The target was the YcgL domain of Noc_2718, a putative HAD-like hydrolase from Nitrosococcus oceani. Its binding site combined a largely hydrophobic strand surface with neighbouring loops and a polar segment near the C-terminus.

Target sequence: QSCAIYRSCKRNDSYLYVESQDDFSRVPGKLLEMLGKLEFVMRLELRPEISLAQANTREVMQMLREKGYFLQLSSREYRRS

Starting antibody Fv: VH: QVQLQESGPGLVKPSETLSLTCTVSGFLISKNDWHWVRQAPGKGLEWLGVIKFDGSTKYNTPFTSRLTISVDTSKNQFSLKLSSVTAADTAVYYCARVLLFYFDHWGQGTLVTVSS VL: EIVLTQSPDFQSVTPKEKVTITCRASQSIYDVLHWYQQKPDQSPKLLIKHAYALESGIPSRFSGSGSGTDFTLTINSLEAEDAATYYCQQNYISPATFGQGTKLEIK

The two are predicted to dock like this:
């Protein structure tokens, strides 16, 4: 399964996966607003054996088929001042 | 600020267990994949294994019988145990995080010497 | 397991010259290849991700290219602080693997 990965310039370590490069038609508009400007990172051919960080590859493949996107949000811990 | 810091004994006797801890700040330990990588003196980098965000582990083939990686959520730490060590296990040990497919944060590294 | 083979193992280089280091993967990893710099007694430092993308804070004299099995790290005008060992790395398919390293020294 092919996908394209974009990085949020607004939210550190946050990535959006879509089925085709430049096709955000299946991504909710509010999600796009939250992510802000998106920078293309790579195209990727997903297979079950691929080592996705902080994600289960089979679940990502399923989400892409069902919803047309997968969102990988940063898990940064907030600093207390 | 994100920091990873290895800690543990610098000297371990042969046949004993090498035990290291990585203390993590700036990331939630239970939401990330955590890796161990080592480097024998004068040699290259060798991946040891990972504990994934969901608690599952994967170990490099030579270490599957000797390596345990675990997480302590309350301390925001993860740990490495390598049993039955020999001189061949002498190395600098790094803890690290992978983002997408690359190691974006590394600890400072700690030398562990296996010697009688 | 994907084997990464770097070339050369060692290179002595004059400042301001162009340096090219290659990495060959034993099977296609698309563009999922990353480069690190390591100075003595330091941890590796990420230089290039996804074959091409310069990590934030890395000087523009560093660049990367390639896809599939053949990849190149280029230093366009070598500076004295670039003396280090350079590693390529993949984690497209587990286990993560590194090239054997390329040591650059200044003449």

On the target, the strands contributed I5, Y15 and F40–E45, while the loops supplied D13, R47–N56 and S75–E77. Numbering is sequential along each chain and follows no antibody scheme. Antibody residues are marked heavy or light, and unmarked residues belong to the target. Each step modified the best design so far, called the template. All structures and binding outcomes were predicted by computation, not measured.

## Step 1: heavy F27H and R97N

Heavy F27H with heavy R97N left predicted binding about the same, and the template was kept. Heavy H27 lay against R76, as the phenylalanine had, and added a hydrogen bond to it. Replacing heavy R97 removed a salt bridge to D13 but also a positive charge near R76, which now paired with heavy D104. These gains and losses may have cancelled.

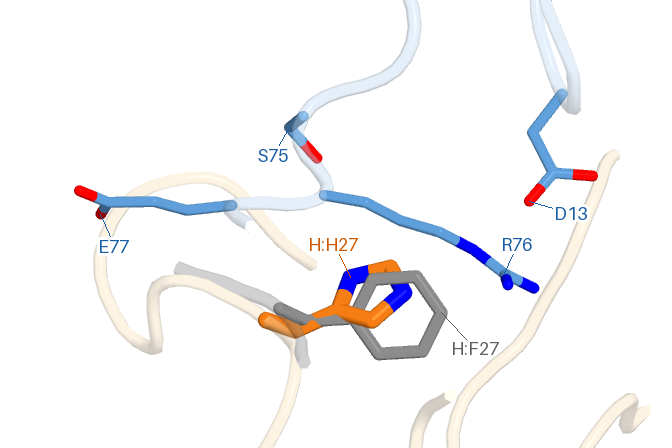
Heavy F27H near target D13, S75, R76 and E77, with the old side chain gray, the new one orange and target residues blue. Here and below, any dashes link polar atoms that lie close in one sampled model; a bond that most other predictions lack is treated as absent in the text.

## Step 2: heavy L28S and F53S

The design carrying heavy L28S and heavy F53S was predicted to bind worse and was set aside. Heavy L28 had rested against E77 and shared a backbone hydrogen bond with S75, while heavy F53 in CDR-H2 had covered Q54 and A55. Both serines only grazed the target, so lost packing at either position could have been responsible.

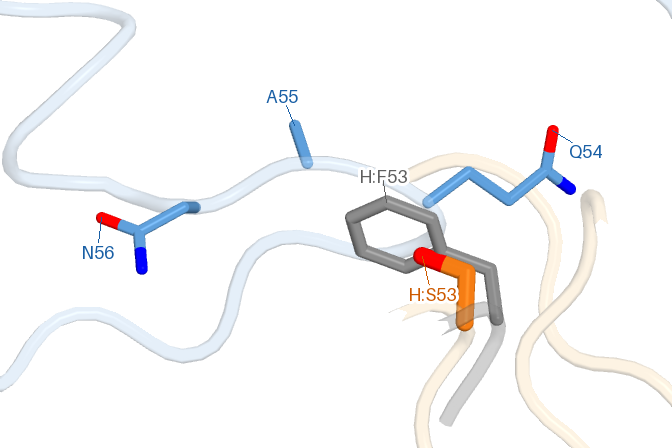
Heavy F53S beside target Q54, A55 and N56.

## Step 3: heavy L100V

The single replacement heavy L100V made predicted binding far worse and was dropped. This CDR-H3 leucine had packed against Y15 and formed a backbone hydrogen bond with A53. The variant could not be placed reliably on the target, leaving its contacts unknown. A shorter, β-branched side chain may have fitted poorly against the strand surface.

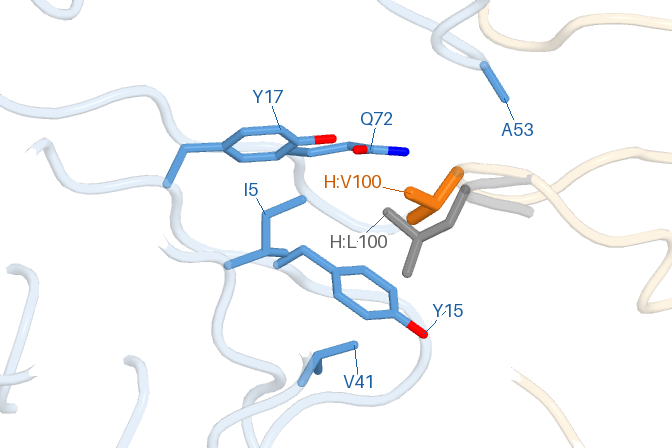
Heavy L100V among target I5, Y15, Y17, V41 and A53.

## Step 4: heavy F27N and light Y92L

Combining heavy F27N with light Y92L made little difference to predicted binding, and neither was retained. Heavy position 27 shifted its contact from R76 to S75. In CDR-L3, light L92 preserved the tyrosine's packing with I50 and backbone bond to S51, but no longer reached L44 or E45. The pairing concealed each replacement's own effect.

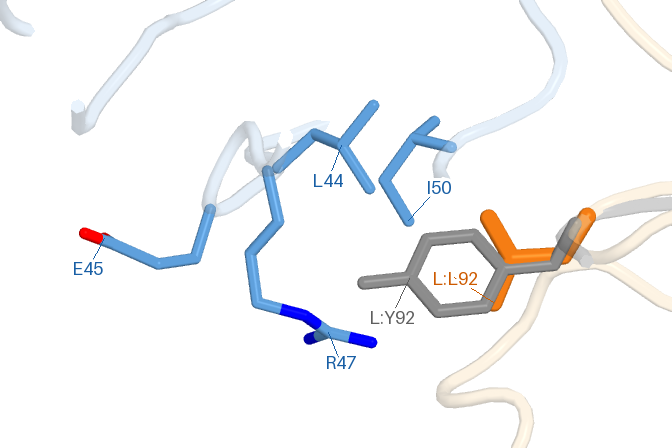
Light Y92L beside target L44, E45, R47 and I50.

## Step 5: light N91H and Y92G

With light N91H and light Y92G, the Fv was predicted to bind worse, so the template stood. Light position 91 only brushed S51 with either side chain. Light G92 kept the backbone bond to S51 but gave up L44, E45 and I50. Lost packing or greater loop flexibility could explain the decline, although the histidine may have contributed.

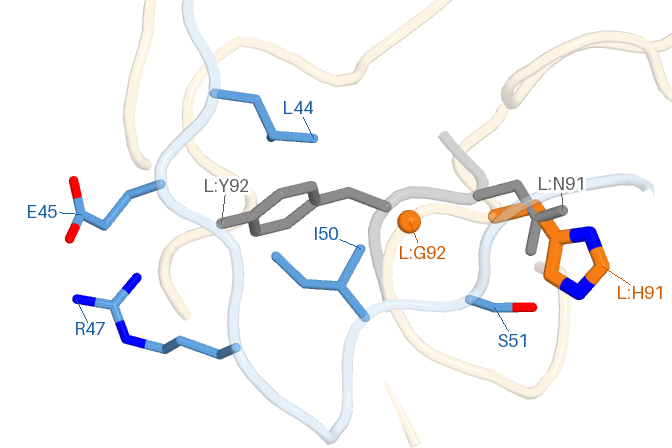
Light Y92G and N91H near target L44, E45, I50 and S51.

## Step 6: heavy L28Q and light I93Q

Predicted binding worsened with heavy L28Q and light I93Q, and both were discarded. Heavy Q28 engaged Y78 and R80 in place of S75 and E77, and heavy N32 lost its hydrogen bond to S75. Light Q93 packed against E49, which the isoleucine had only skimmed. The new contacts apparently did not make up for those surrendered.

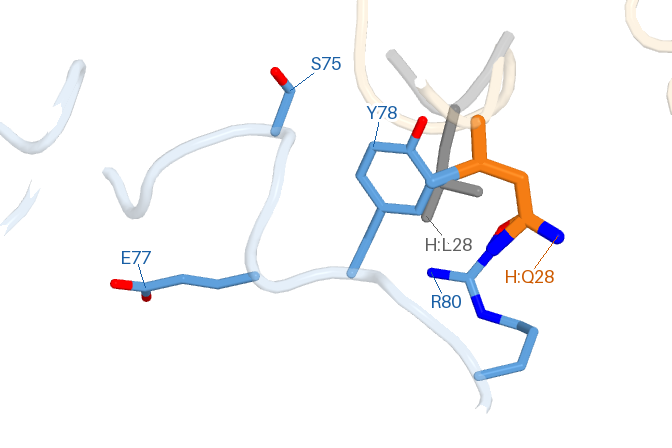
Heavy L28Q with target S75, E77, Y78 and R80.

## Step 7: heavy K31T and L100I

Heavy K31T together with heavy L100I gave a design predicted to bind worse, which was not pursued. Heavy T31 traded packing with S75 for a backbone hydrogen bond to S74. Heavy I100 retained the bond to A53 but leaned on I5 instead of Y15. As with valine, β-branching may have been unsuitable, though here its effect was not isolated.

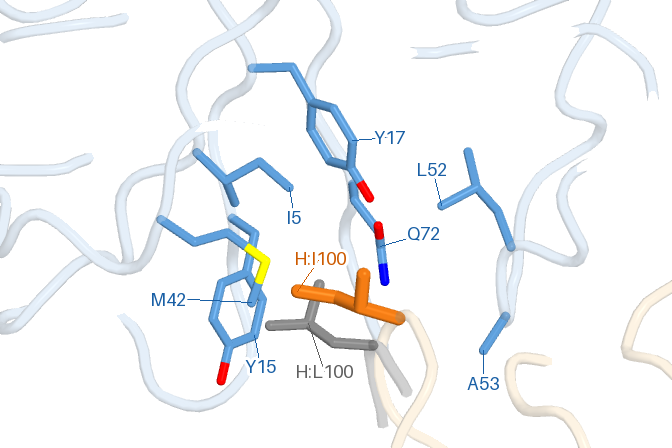
Heavy L100I among target I5, Y15, M42 and A53.

## Step 8: heavy V98L and L99E

Predicted binding was essentially unchanged by heavy V98L and heavy L99E, leaving the template in place. Heavy L98 kept its backbone bond to Q54 and added packing with A53. Heavy E99 gained a hydrogen bond to Y15 but brought a negative charge beside D13, whose salt bridge with heavy R97 disappeared. Repulsion plausibly offset the added contacts.

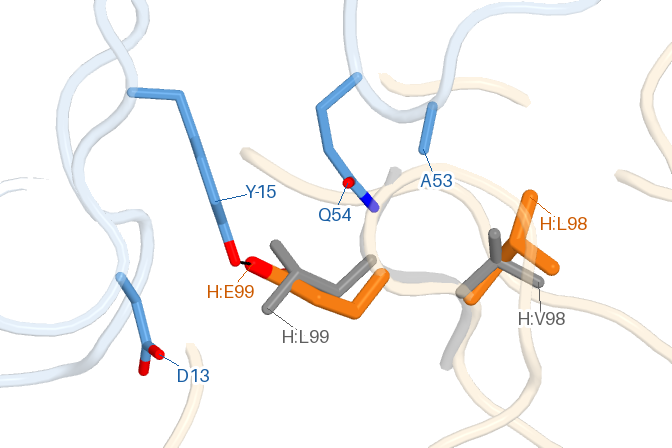
Heavy L99E and V98L near target D13, Y15, A53 and Q54.

## Step 9: heavy K31R and L99N

The variant with heavy K31R and heavy L99N was predicted to bind better and became the template. Where heavy L99 had simply rested against D13 and Y15, the asparagine hydrogen-bonded to both and still packed with Y15. A neutral amide can partner a carboxylate and a hydroxyl without charge repulsion. Heavy R31 made only glancing contacts, so the asparagine seemed the likelier contributor, although the two were not separated here.

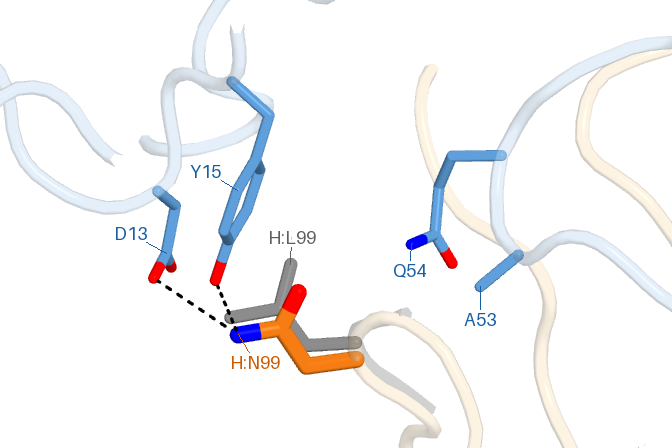
Heavy L99N near target D13, Y15, A53 and Q54.

## Step 10: heavy L28R and V98Q

Introducing heavy L28R and heavy V98Q worsened predicted binding, and neither was carried forward. Heavy R28 formed a salt bridge with E77, but sat near the like-charged R79 and moved its backbone bond from S75 to E77. Heavy Q98 bonded to the S51 backbone instead of Q54. Heavy N32 and heavy D33 also lost contacts with S75 and Q54, respectively, which may have outweighed the salt bridge.

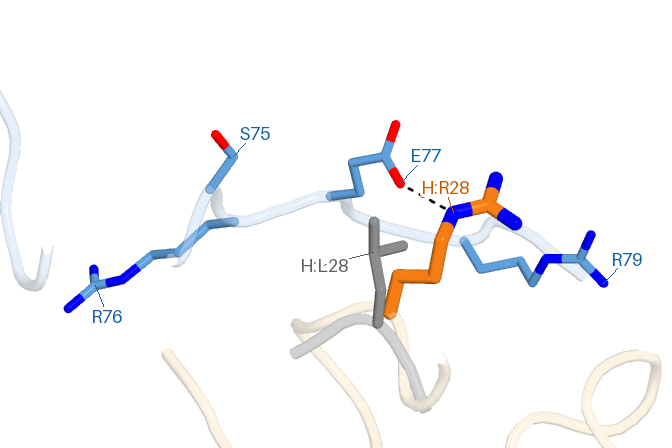
Heavy L28R beside target S75, R76, E77 and R79.

## Step 11: heavy L100Y and light Y52L

An Fv bearing heavy L100Y and light Y52L was predicted to bind far worse and was rejected. Heavy Y100 lay against I5 and M42 rather than Y15, and heavy N99 lost its hydrogen bond to Y15. In CDR-L2, light position 52 lost a marginal contact with V41. The bulky ring may have disturbed the seating of CDR-H3, but a cost from the light replacement could not be excluded.

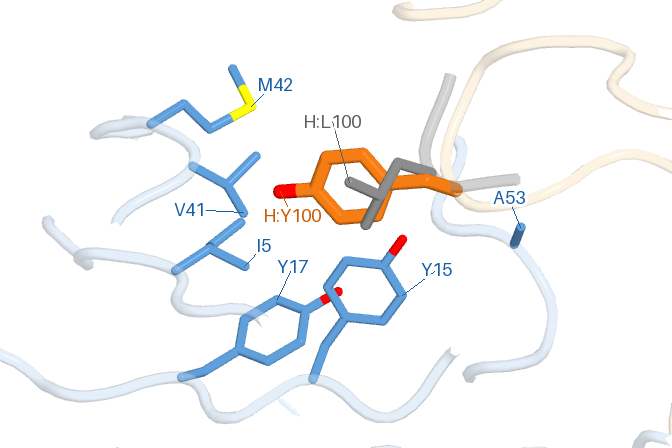
Heavy L100Y among target I5, Y15, V41, M42 and A53.

## Step 12: light Y92L

Light Y92L, now tested alone, improved predicted binding and entered the template. The leucine again held I50 and the S51 backbone while releasing L44 and E45. Light I93 gained packing with I50, and heavy N32 a hydrogen bond to Q54. A smaller hydrophobic residue may have let CDR-L3 settle against the target loop, though the contacts did not clearly explain the gain. In step 4, heavy F27N or the earlier template may have masked it.

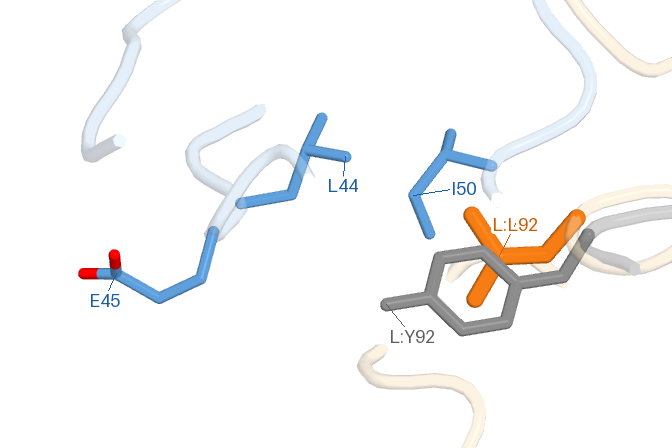
Light Y92L beside target L44, E45 and I50.

## Step 13: heavy N99L and light L92Y

The reversions heavy N99L and light L92Y made predicted binding far worse, so the template was unchanged. Heavy L99 touched Y15 but could not supply the hydrogen bonds to it or to D13, while light Y92 recovered L44 and E45. Only heavy K31R distinguished this variant from the start, suggesting that the arginine alone accounted for little of the progress.

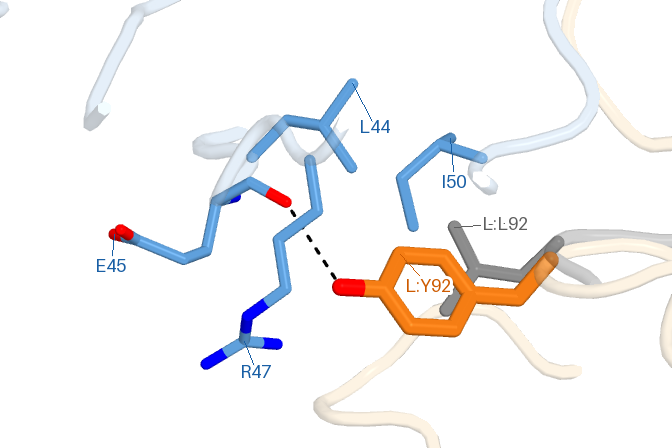
Light L92Y beside target L44, E45, R47 and I50.

## Step 14: heavy L28I and light D31M

With heavy L28I and light D31M, the design was predicted to bind better, and both replacements were adopted. Heavy L28 had only grazed S75 in the preceding template, whereas isoleucine formed a backbone hydrogen bond there and packed along R76 and E77. Light position 31 remained at the fringe of M42, although light Y52 gained a bond to the F40 backbone. Either replacement, or both, could have supplied the benefit.

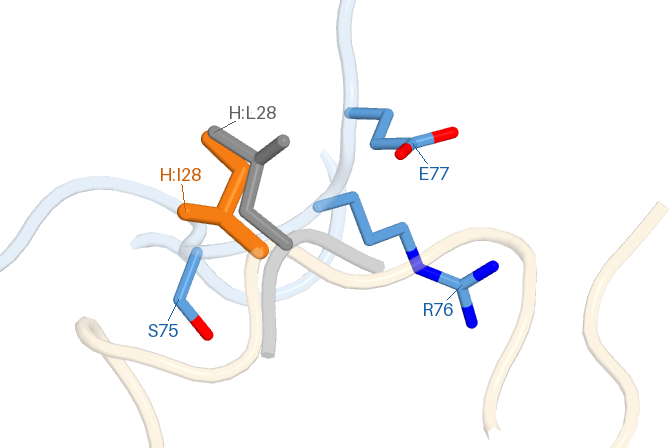
Heavy L28I beside target S75, R76 and E77.

## Step 15: heavy I28S and N99E

Heavy I28S combined with heavy N99E led to worse predicted binding and was not kept. The serine made no lasting contact, giving up the hold on S75–E77. Heavy E99 still bonded to Y15 but exchanged the hydrogen bond to D13 for a close approach of like charges. As in step 8, heavy R97 lost its salt bridge to D13. Both lost packing and repulsion plausibly contributed.

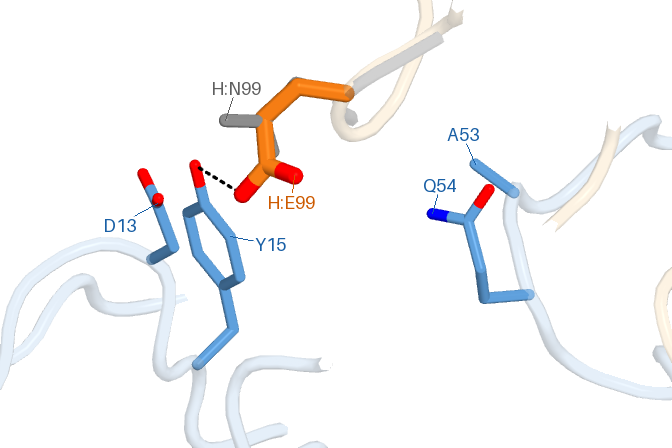
Heavy N99E near target D13, Y15, A53 and Q54.

## Step 16: light I93T

The light I93T variant was predicted to bind about as well as the template, which was retained. Threonine maintained packing with E49 and also reached I50. Meanwhile, light S94 lost a hydrogen bond to S51, and heavy I28 lost contacts with S75 and R76. This position beside an acidic residue appeared to tolerate a small polar side chain without benefiting from it.

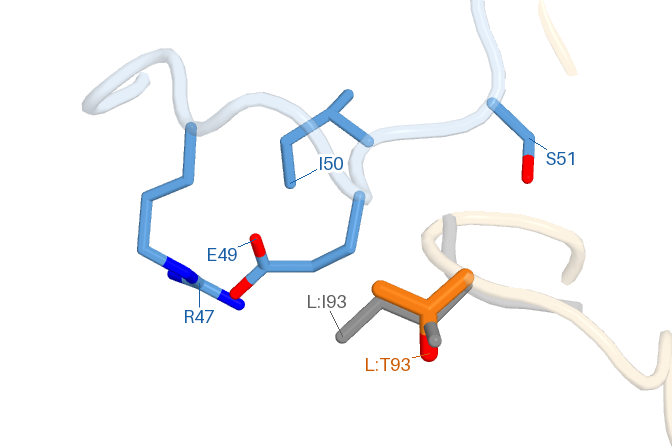
Light I93T with target R47, E49, I50 and S51.

## Step 17: heavy F27E

Heavy F27E produced no appreciable change in predicted binding and was not adopted. The glutamate exchanged packing against R76 for a hydrogen bond to S75 and a salt bridge with R79. Backbone bonds from heavy G26 to E77 and from heavy I28 to S75 were lost. The target's C-terminal segment seemed to accept a different arrangement of similar value.

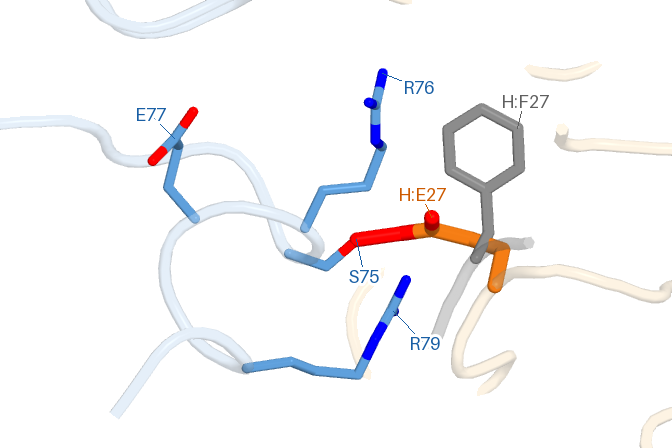
Heavy F27E beside target S75, R76, E77 and R79.

## Resulting design and target preferences

The best design was the template from step 14, carrying heavy L28I, K31R and L99N with light D31M and Y92L. It was predicted to bind far better than the starting Fv, and its interface was modelled with confidence.

Final sequence: VH: QVQLQESGPGLVKPSETLSLTCTVSGFIISRNDWHWVRQAPGKGLEWLGVIKFDGSTKYNTPFTSRLTISVDTSKNQFSLKLSSVTAADTAVYYCARVNLFYFDHWGQGTLVTVSS VL: EIVLTQSPDFQSVTPKEKVTITCRASQSIYMVLHWYQQKPDQSPKLLIKHAYALESGIPSRFSGSGSGTDFTLTINSLEAEDAATYYCQQNLISPATFGQGTKLEIK

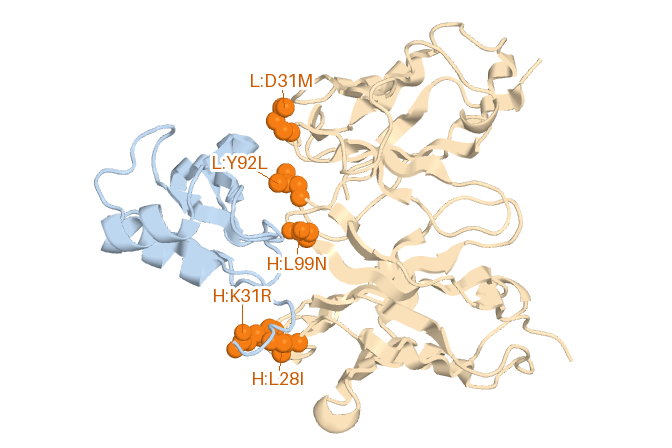
The whole final complex, with the target pale blue, the antibody pale orange and side chains that differ from the start as orange spheres.

The predictions favored an interface centred on CDR-H3, with a neutral amide at heavy 99 to bond with D13 and Y15, and leucine at heavy 100 to pack against I5 and Y15. Heavy F101, which was never varied, spread its ring across M42, L44 and I50–L52. Around this core, heavy N32, D33 and F53 held target Q54. The preferred flanking residues were aliphatic, with isoleucine at heavy 28 along S75–E77 and leucine at light 92 against I50. Heavy 27 and light 93 tolerated polar alternatives.

The predictions argued against β-branched or aromatic residues at heavy 100, polar or charged residues at heavy 28, and trimming heavy 53 to serine or light 92 to glycine. An acidic residue at heavy 99, beside D13, brought no predicted benefit. Apart from heavy L100V, these cautions rested on paired replacements and remained inferences. Overall, the target appeared to favor well-fitted hydrophobic side chains and neutral hydrogen bonds over added charges.